An arginine projects from a helix of the target, an HxlR family transcriptional regulator from Actinomycetes, offering a positive charge beside a largely nonpolar surface. The binder is a nanobody, and both chains are numbered sequentially rather than by an antibody scheme.

Target: MILREAFSGTTRFADFRAALGVAPDVLSSRLAMLVDAGVLEKQPYREPGARVRDSYHLTPAGTELQVMLGALQQWGDDHRPCPPGPTIVRRTADGRPVHVGFVDDEGREVPRDGVEFIRTATYPS

Starting nanobody: QVQLQESGGGLVQAGGSLRLSCAASGSTFGIISAGWYRQAPGKQREFVAISFLFLKYYAGSVKGRFTISRDNAKNTVYLQMNSLEPEDTAVYYCNVDVLFTDYWGQGTQVTVSA

Predicted starting complex, target first:
């Protein structure tokens, strides 16, 4: 819920509250959880004539969660579609569809059959 | 298309324990977060506990007494409530986020008598 708004660029408490319709104490606790988890970070801001407040911004770690959640959405759209369809889609800035995939250390997409999952020495016995 | 069924509520004396369960059925792949909220009569619903991926977070009033856990094989979320106090009396609601859609249970009553 909150993360969908954060990925759409929402940063201010009032805007989260308007979009989500939750009680202020509930929203505050959910945002505090995401800050404590390192997904969001607070930044102070002040409007003229108002008290200093916090805005909430995705951290680099939080931004990386967008890819993980996008992969789940991609799979769900393909295999567990919900009528009337997805509420959020993934596109480039110029409107082209994107997909989630594996990328090697040179930035090249690797086909799924070209990826191997190899056990390491720490694999449980 | 996800249904949540809460159970495990009831009447308990102060100092006692309860374990709430929230069983998810239907299209349950992709659970991103699961959590518990509570609402006492005449008060706003308040956060109790949340499990987000592998992280857990608790309201200050329940920290150290309540534990959220998940059994992914059973698609079930638990709230272990220890050292219950009369102030814990409320209807407890389960919340689950599946593929960016929030689902809520209908609630289970917890009543803690002095």
């Amino acid at each position: 819920m909150i993360l969908r708004e954060a990925f759409s660029g929402t940063t201010r408490f009032a805007d989260f509250r308007a979009a989500l319709g939750v009680a202020p104490d509930v929203l505050s606790s959910r945002l505090a959880m995401l800050v404590d988890a390192g997904v969001l970070e607070k930044q102070p801001y002040r409007e003229p004539g108002a008290r200093v407040r916090d805005s909430y911004h995705l951290t680099p770690a939080g931004t990386e969660l967008q890819v993980m959640l996008g992969a789940l959405q991609q799979w769900g759209d393909d295999h567990r579609p919900c009528p009337p369809g997805p509420t959020i889609v993934r596109r480039t800035a110029d409107g082209r569809p994107v997909h989630v995939g594996f990328v090697d250390d040179e930035g090249r997409e690797v086909p799924r059959d070209g990826v191997e999952f190899i056990r390491t020495a720490t694999y449980p016995s | 298309q996800v249904q949540l069924q809460e159970s495990g509520g009831g009447l308990v004396q102060a100092g006692g324990s309860l374990r709430l369960s929230c069983a998810a059925s239907g299209s349950t792949f992709g659970i991103i977060s699961a959590g518990w909220y509570r609402q006492a009569p005449g008060k706003q619903r308040e956060f109790v506990a949340i499990s987000f991926l592998f992280l857990k977070y608790y309201a200050g009033s329940v920290k150290g007494r309540f534990t959220i856990s998940r059994d992914n094989a059973k698609n079930t979320v638990y709230l272990q409530m220890n050292s219950l106090e009369p102030e814990d009396t409320a209807v407890y609601y389960c919340n689950v986020d599946v593929l960016f859609t929030d689902y809520w249970g209908q609630g289970t009553q917890v009543t803690v008598s002095a």

Every structure and effect on binding here is computed, and none is measured. Each candidate is compared with the parent, the best design so far. All substitutions are in the binder, whose variable loops are CDR1, CDR2 and CDR3.

What happens with Gly30Lys in CDR1, plus Leu99Tyr and Asp102Arg in CDR3? Computed binding goes down. In the parent, Leu99 rests against target Leu72 and Gly76, and Asp102 forms a salt bridge with target Arg4. Reversing that charge could cause repulsion, but the candidate has no reliable pose to confirm it.

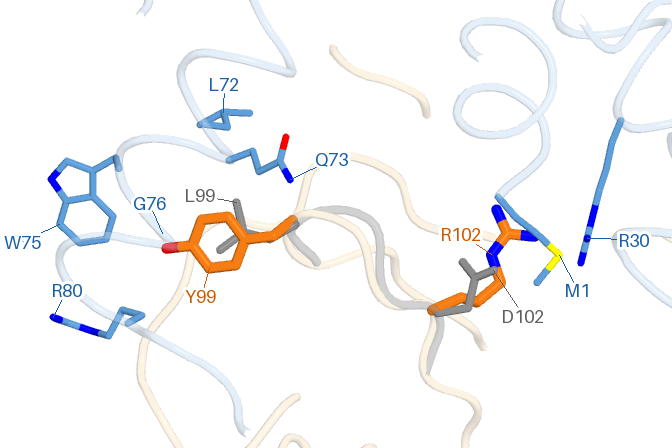
Leu99Tyr and Asp102Arg are overlaid near target Arg30, Leu72 and Gly76, with old side chains gray, new ones orange and target residues blue. Only one of the repeated predictions is pictured each time, with dashes for its possible hydrogen bonds; the text counts only contacts that most of the models share.

What does Asp102Ser do alone? Computed binding holds steady, and the parent stays. Serine gives up the bridge to target Arg4 and only grazes Met1. Elsewhere, binder Ser33 gains a hydrogen bond to target Arg30, and CDR1 reaches Arg80 and Cys82, which may compensate.

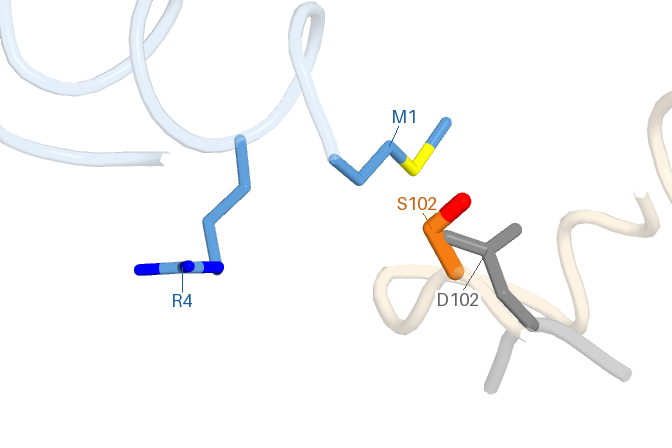
Asp102Ser is shown with target Met1 and Arg4.

How does Tyr57Arg in CDR2 fare with Phe100Met in CDR3? Computed binding barely moves, so neither is kept. The parent's Tyr57 lies on target Ala32, Met33 and Asp36, and its Phe100 on Arg4, Leu69 and Gln73. The candidate's placement is too uncertain to explain the tie.

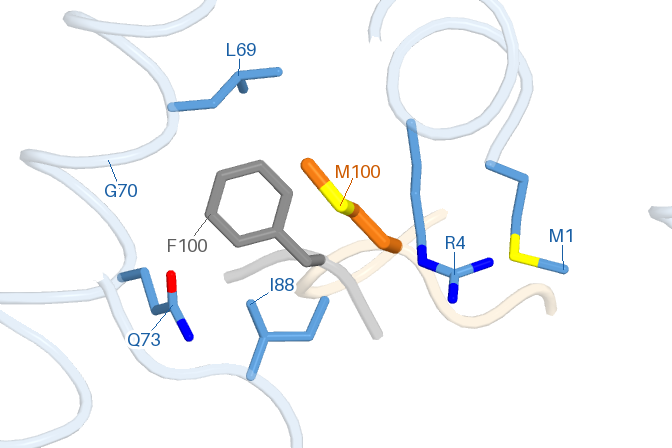
Phe100Met is shown with target Arg4, Leu69 and Gln73.

What comes of Asp97Glu in CDR3? Computed binding goes up, making this the parent. Aspartate only brushed target Met1, whereas glutamate, one carbon longer, packs against Met1 and Arg30 and forms a salt bridge with the latter. The extra reach probably helps. Other contacts shift too: framework Arg45 pairs with target Asp25, while binder Tyr37 moves its hydrogen bond from target Arg30 to Ser29.

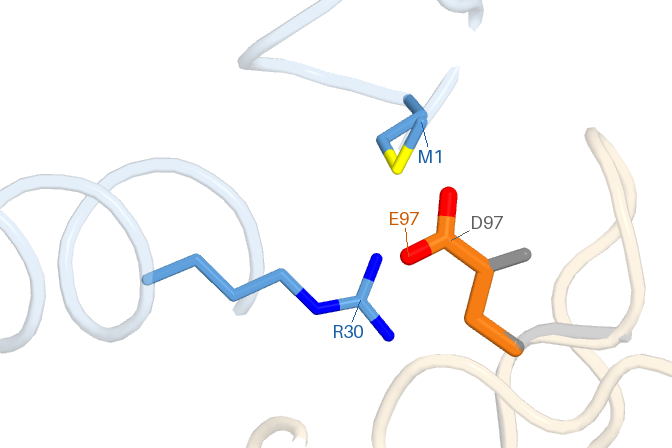
Asp97Glu is overlaid beside target Met1 and Arg30.

What follows from Tyr57Leu with Asp102Val? Computed binding goes down sharply, and no dependable pose emerges. The pair removes the ring covering target Ala32, Met33 and Asp36, along with an acid that in this parent pairs with target Arg30. Either loss could be responsible.

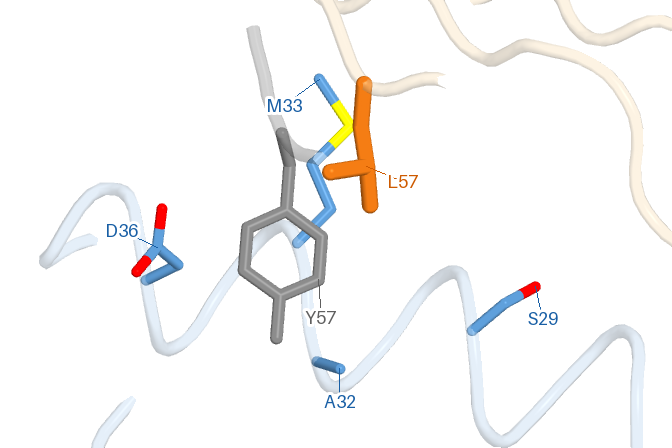
Tyr57Leu is shown with target Ala32, Met33 and Asp36.

Does Phe54Tyr in CDR2 make a difference? Computed binding is essentially unchanged, and the parent stands. Neither ring touches the target consistently, so the added hydroxyl apparently finds no partner. Binder Glu97 loses its bridge to target Arg30 without evident cost, suggesting that this bridge is not its whole contribution.

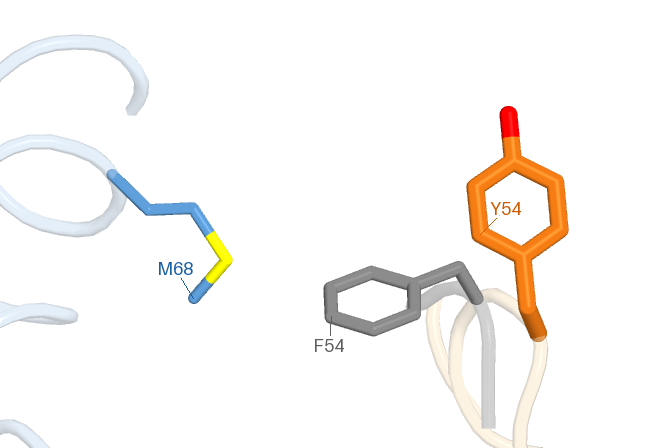
Phe54Tyr is shown with target Met68.

Where do Asn95Ile and Phe100Trp, both in CDR3, lead? They leave computed binding level and are not retained. Position 95 trades a hydrogen bond with target Arg30 for nonpolar contact with Val26. Phenylalanine at 100 packed against target Met1 and Arg4, while the bulkier tryptophan merely skims Arg4 and Thr87.

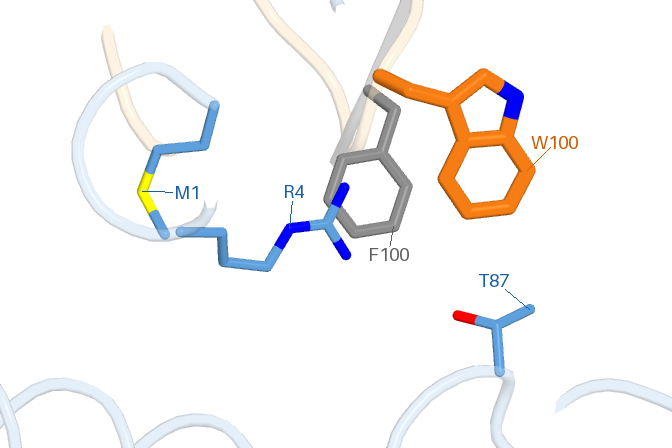
Phe100Trp is shown with target Met1, Arg4 and Thr87.

What is the effect of Ile32Tyr with Ser33Asn in CDR1? Computed binding goes up, and both carry forward. Isoleucine touched target Met1, but the larger tyrosine spans Met1 and Leu72. Asparagine packs against target Arg30, where serine made a hydrogen bond. Broader nonpolar coverage is a plausible cause, though neither substitution is tested alone.

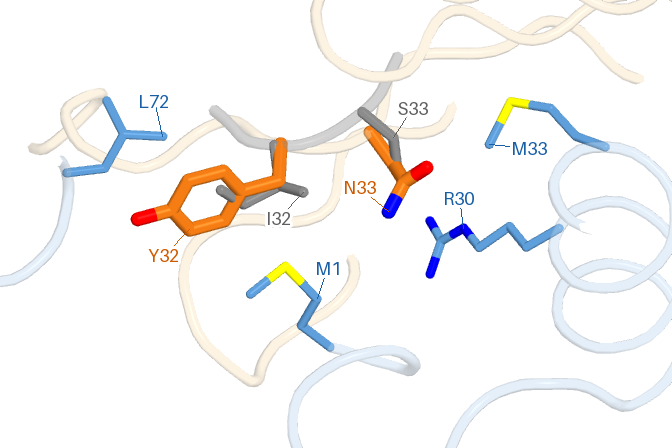
Ile32Tyr and Ser33Asn are shown with target Met1, Arg30 and Leu72.

How about Asn33Ser, Tyr57Phe and Glu97Asp together? Computed binding goes down steeply, with no trustworthy pose. In the parent, Asn33 touches target Arg30, while Glu97 bridges to Arg30 and hydrogen-bonds to the backbone of Met1. Shortening Glu97 reverses an earlier gain and is a likely contributor, but the smaller residue at 33 and the lost hydroxyl at 57 may also matter.

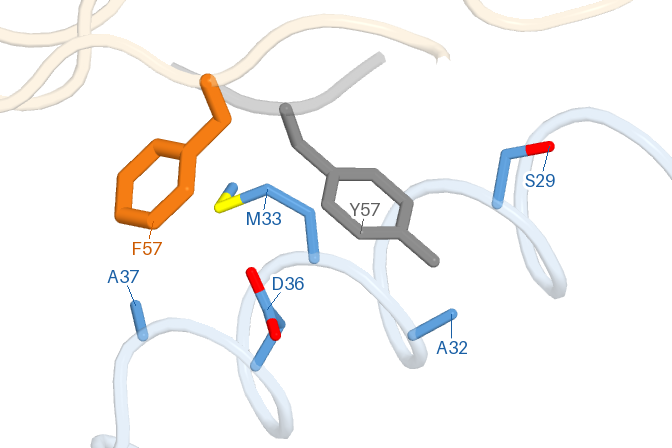
Tyr57Phe is shown with target Ala32, Met33 and Asp36.

What results from Asn33Arg with Asp102Asn? There is a large drop in computed binding. Both original residues meet target Arg30, so the pair adds a positive charge near it and removes a negative one. Repulsion is a reasonable inference, although the candidate cannot be placed with confidence.

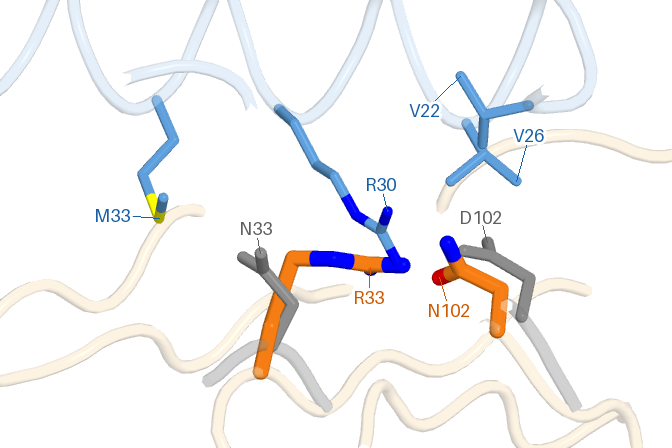
Asn33Arg and Asp102Asn are overlaid near target Val22, Val26 and Arg30.

What does Leu55Pro do in CDR2? This single substitution sends computed binding far down and leaves the pose unresolved. Leucine packed against target Ala37. Proline has less reach, lacks a backbone hydrogen-bond donor and restricts the chain, so it may distort the loop as well.

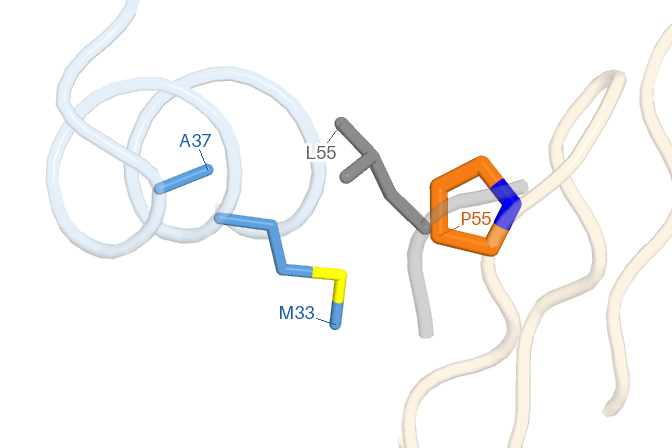
Leu55Pro is shown with target Met33 and Ala37.

How do Phe29Leu in CDR1, Ile50Val in CDR2 and Asp102Thr combine? Computed binding goes down. Leucine keeps phenylalanine's contact with target Arg80 but loses Trp75 and Gly76. Valine holds target Ser29 and Met33 but misses Arg30, and threonine swaps the Arg30 salt bridge for contact with Val22. Thinner contact around Arg30 may contribute.

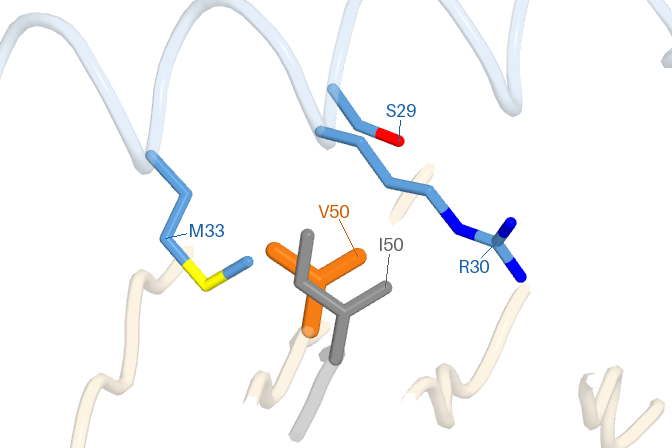
Ile50Val is shown with target Ser29, Arg30 and Met33.

What do Phe29Lys and Gly30Phe in CDR1 do alongside Phe100His? Together they send computed binding up and give a new parent. Lysine leaves target Trp75 and Gly76, hydrogen-bonds to the backbone of Arg80 and packs against Arg80 and Cys82. Binder Phe30 only grazes target Leu72. Histidine keeps the packing on target Arg4 and adds a hydrogen bond. These polar contacts may help, as may new packing by binder Tyr32, Leu53 and Leu55. Binder Glu97 loses its salt bridge but still holds target Met1.

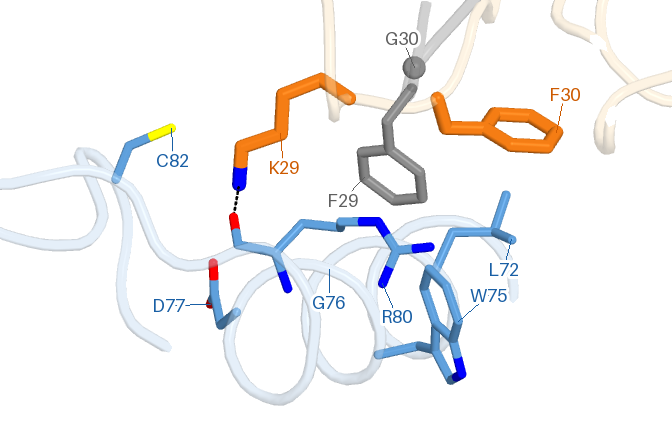
Phe29Lys and Gly30Phe are shown with target Leu72, Trp75, Arg80 and Cys82.

What happens when Ile50Ser and Ser51Leu in CDR2 join Glu97Thr? Computed binding goes down a long way. Serine at 50 retains target Met33 but loses Ser29 and Arg30, while position 51 scarcely reaches Met33 either way. Threonine hydrogen-bonds to target Arg30 but releases Met1. The shorter side chains probably leave this region underfilled.

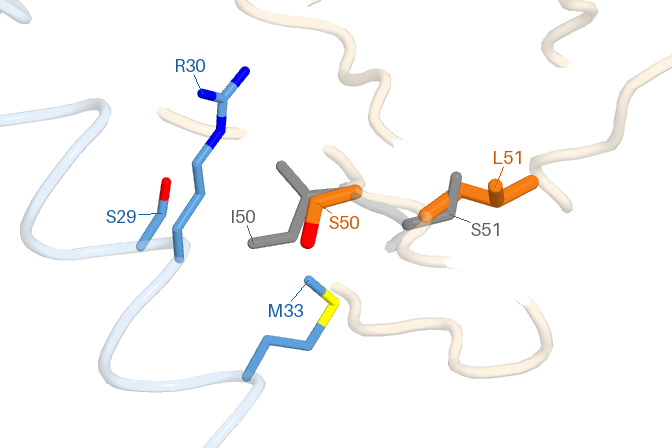
Ile50Ser and Ser51Leu are shown with target Ser29, Arg30 and Met33.

How do Thr28Asp and Tyr32His in CDR1 fare with Ile50Glu? Down goes computed binding. Aspartate makes firmer contact with target Arg80, and glutamate gains a salt bridge to Arg30 while losing Ser29. Histidine, however, gives up tyrosine's packing on target Met1, Leu69 and Leu72. The new charge pair seemingly cannot repay the lost nonpolar contact.

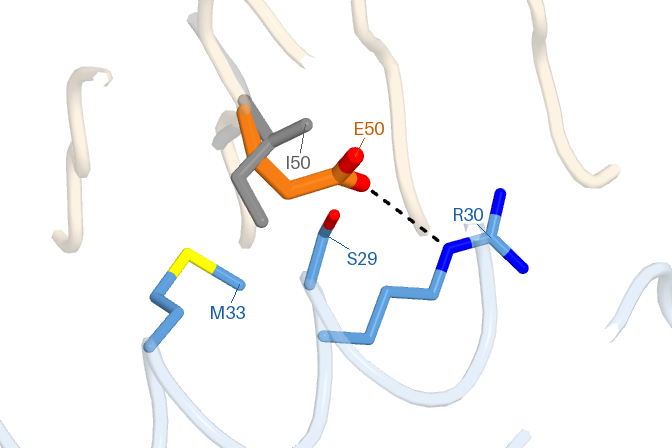
Ile50Glu is shown with target Ser29, Arg30 and Met33.

What comes of Ile50Val, Leu55Ile and Asn95Leu? Computed binding stays about the same, and the parent remains. Valine again misses target Arg30, isoleucine preserves leucine's contacts with Met33 and Ala37, and position 95 exchanges its Arg30 hydrogen bond for packing on Val26. These nonpolar replacements appear tolerable together.

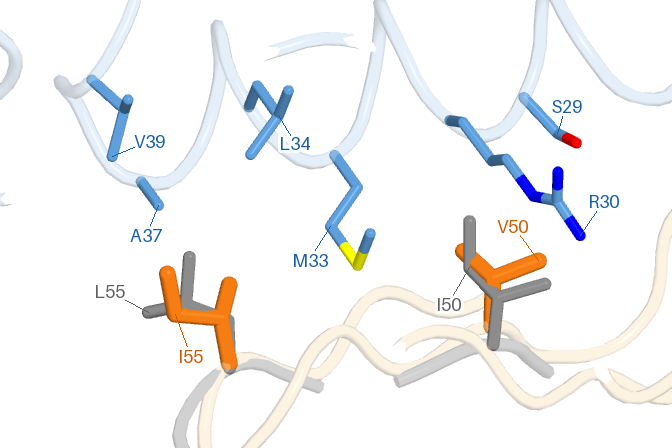
Leu55Ile and Ile50Val are shown with target Arg30, Met33 and Ala37.

The best design overall carries Phe29Lys, Gly30Phe, Ile32Tyr, Ser33Asn, Asp97Glu and Phe100His. Its computed binding is far above the start's, and its predicted interface is moderately confident.

Final nanobody: QVQLQESGGGLVQAGGSLRLSCAASGSTKFIYNAGWYRQAPGKQREFVAISFLFLKYYAGSVKGRFTISRDNAKNTVYLQMNSLEPEDTAVYYCNVEVLHTDYWGQGTQVTVSA

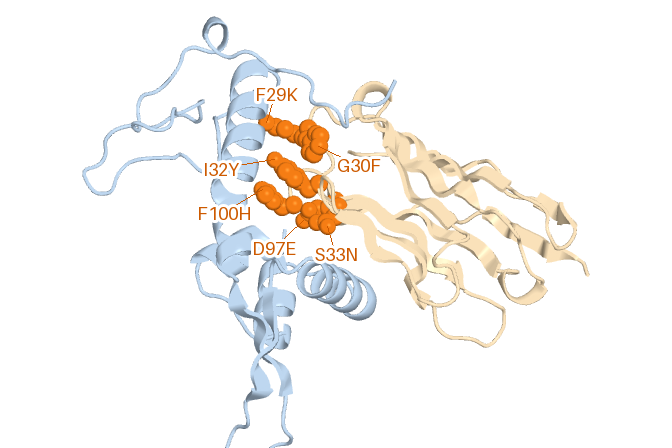
The whole final complex shows the target in pale blue and the binder in pale orange, with side chains that differ from the start as orange spheres.

The predictions favor polar partners around target Arg30, supplied by binder Asn33, Asn95 and Asp102, and a glutamate at 97 long enough to hold target Met1. They favor nonpolar cover for the helical surface: binder Tyr32 and Leu53 against target Leu72, and Ile50, Phe52, Leu55 and Tyr57 around target Met33. At the edges, binder Lys29 and His100 offer hydrogen bonds to target Arg80 and Arg4, and framework Arg45 pairs with target Asp25.

The clearest thing to avoid is proline at binder position 55. Evidence from combined substitutions also argues against shortening Glu97, shrinking Tyr32, making position 50 polar, or adding positive charge and removing acid near target Arg30.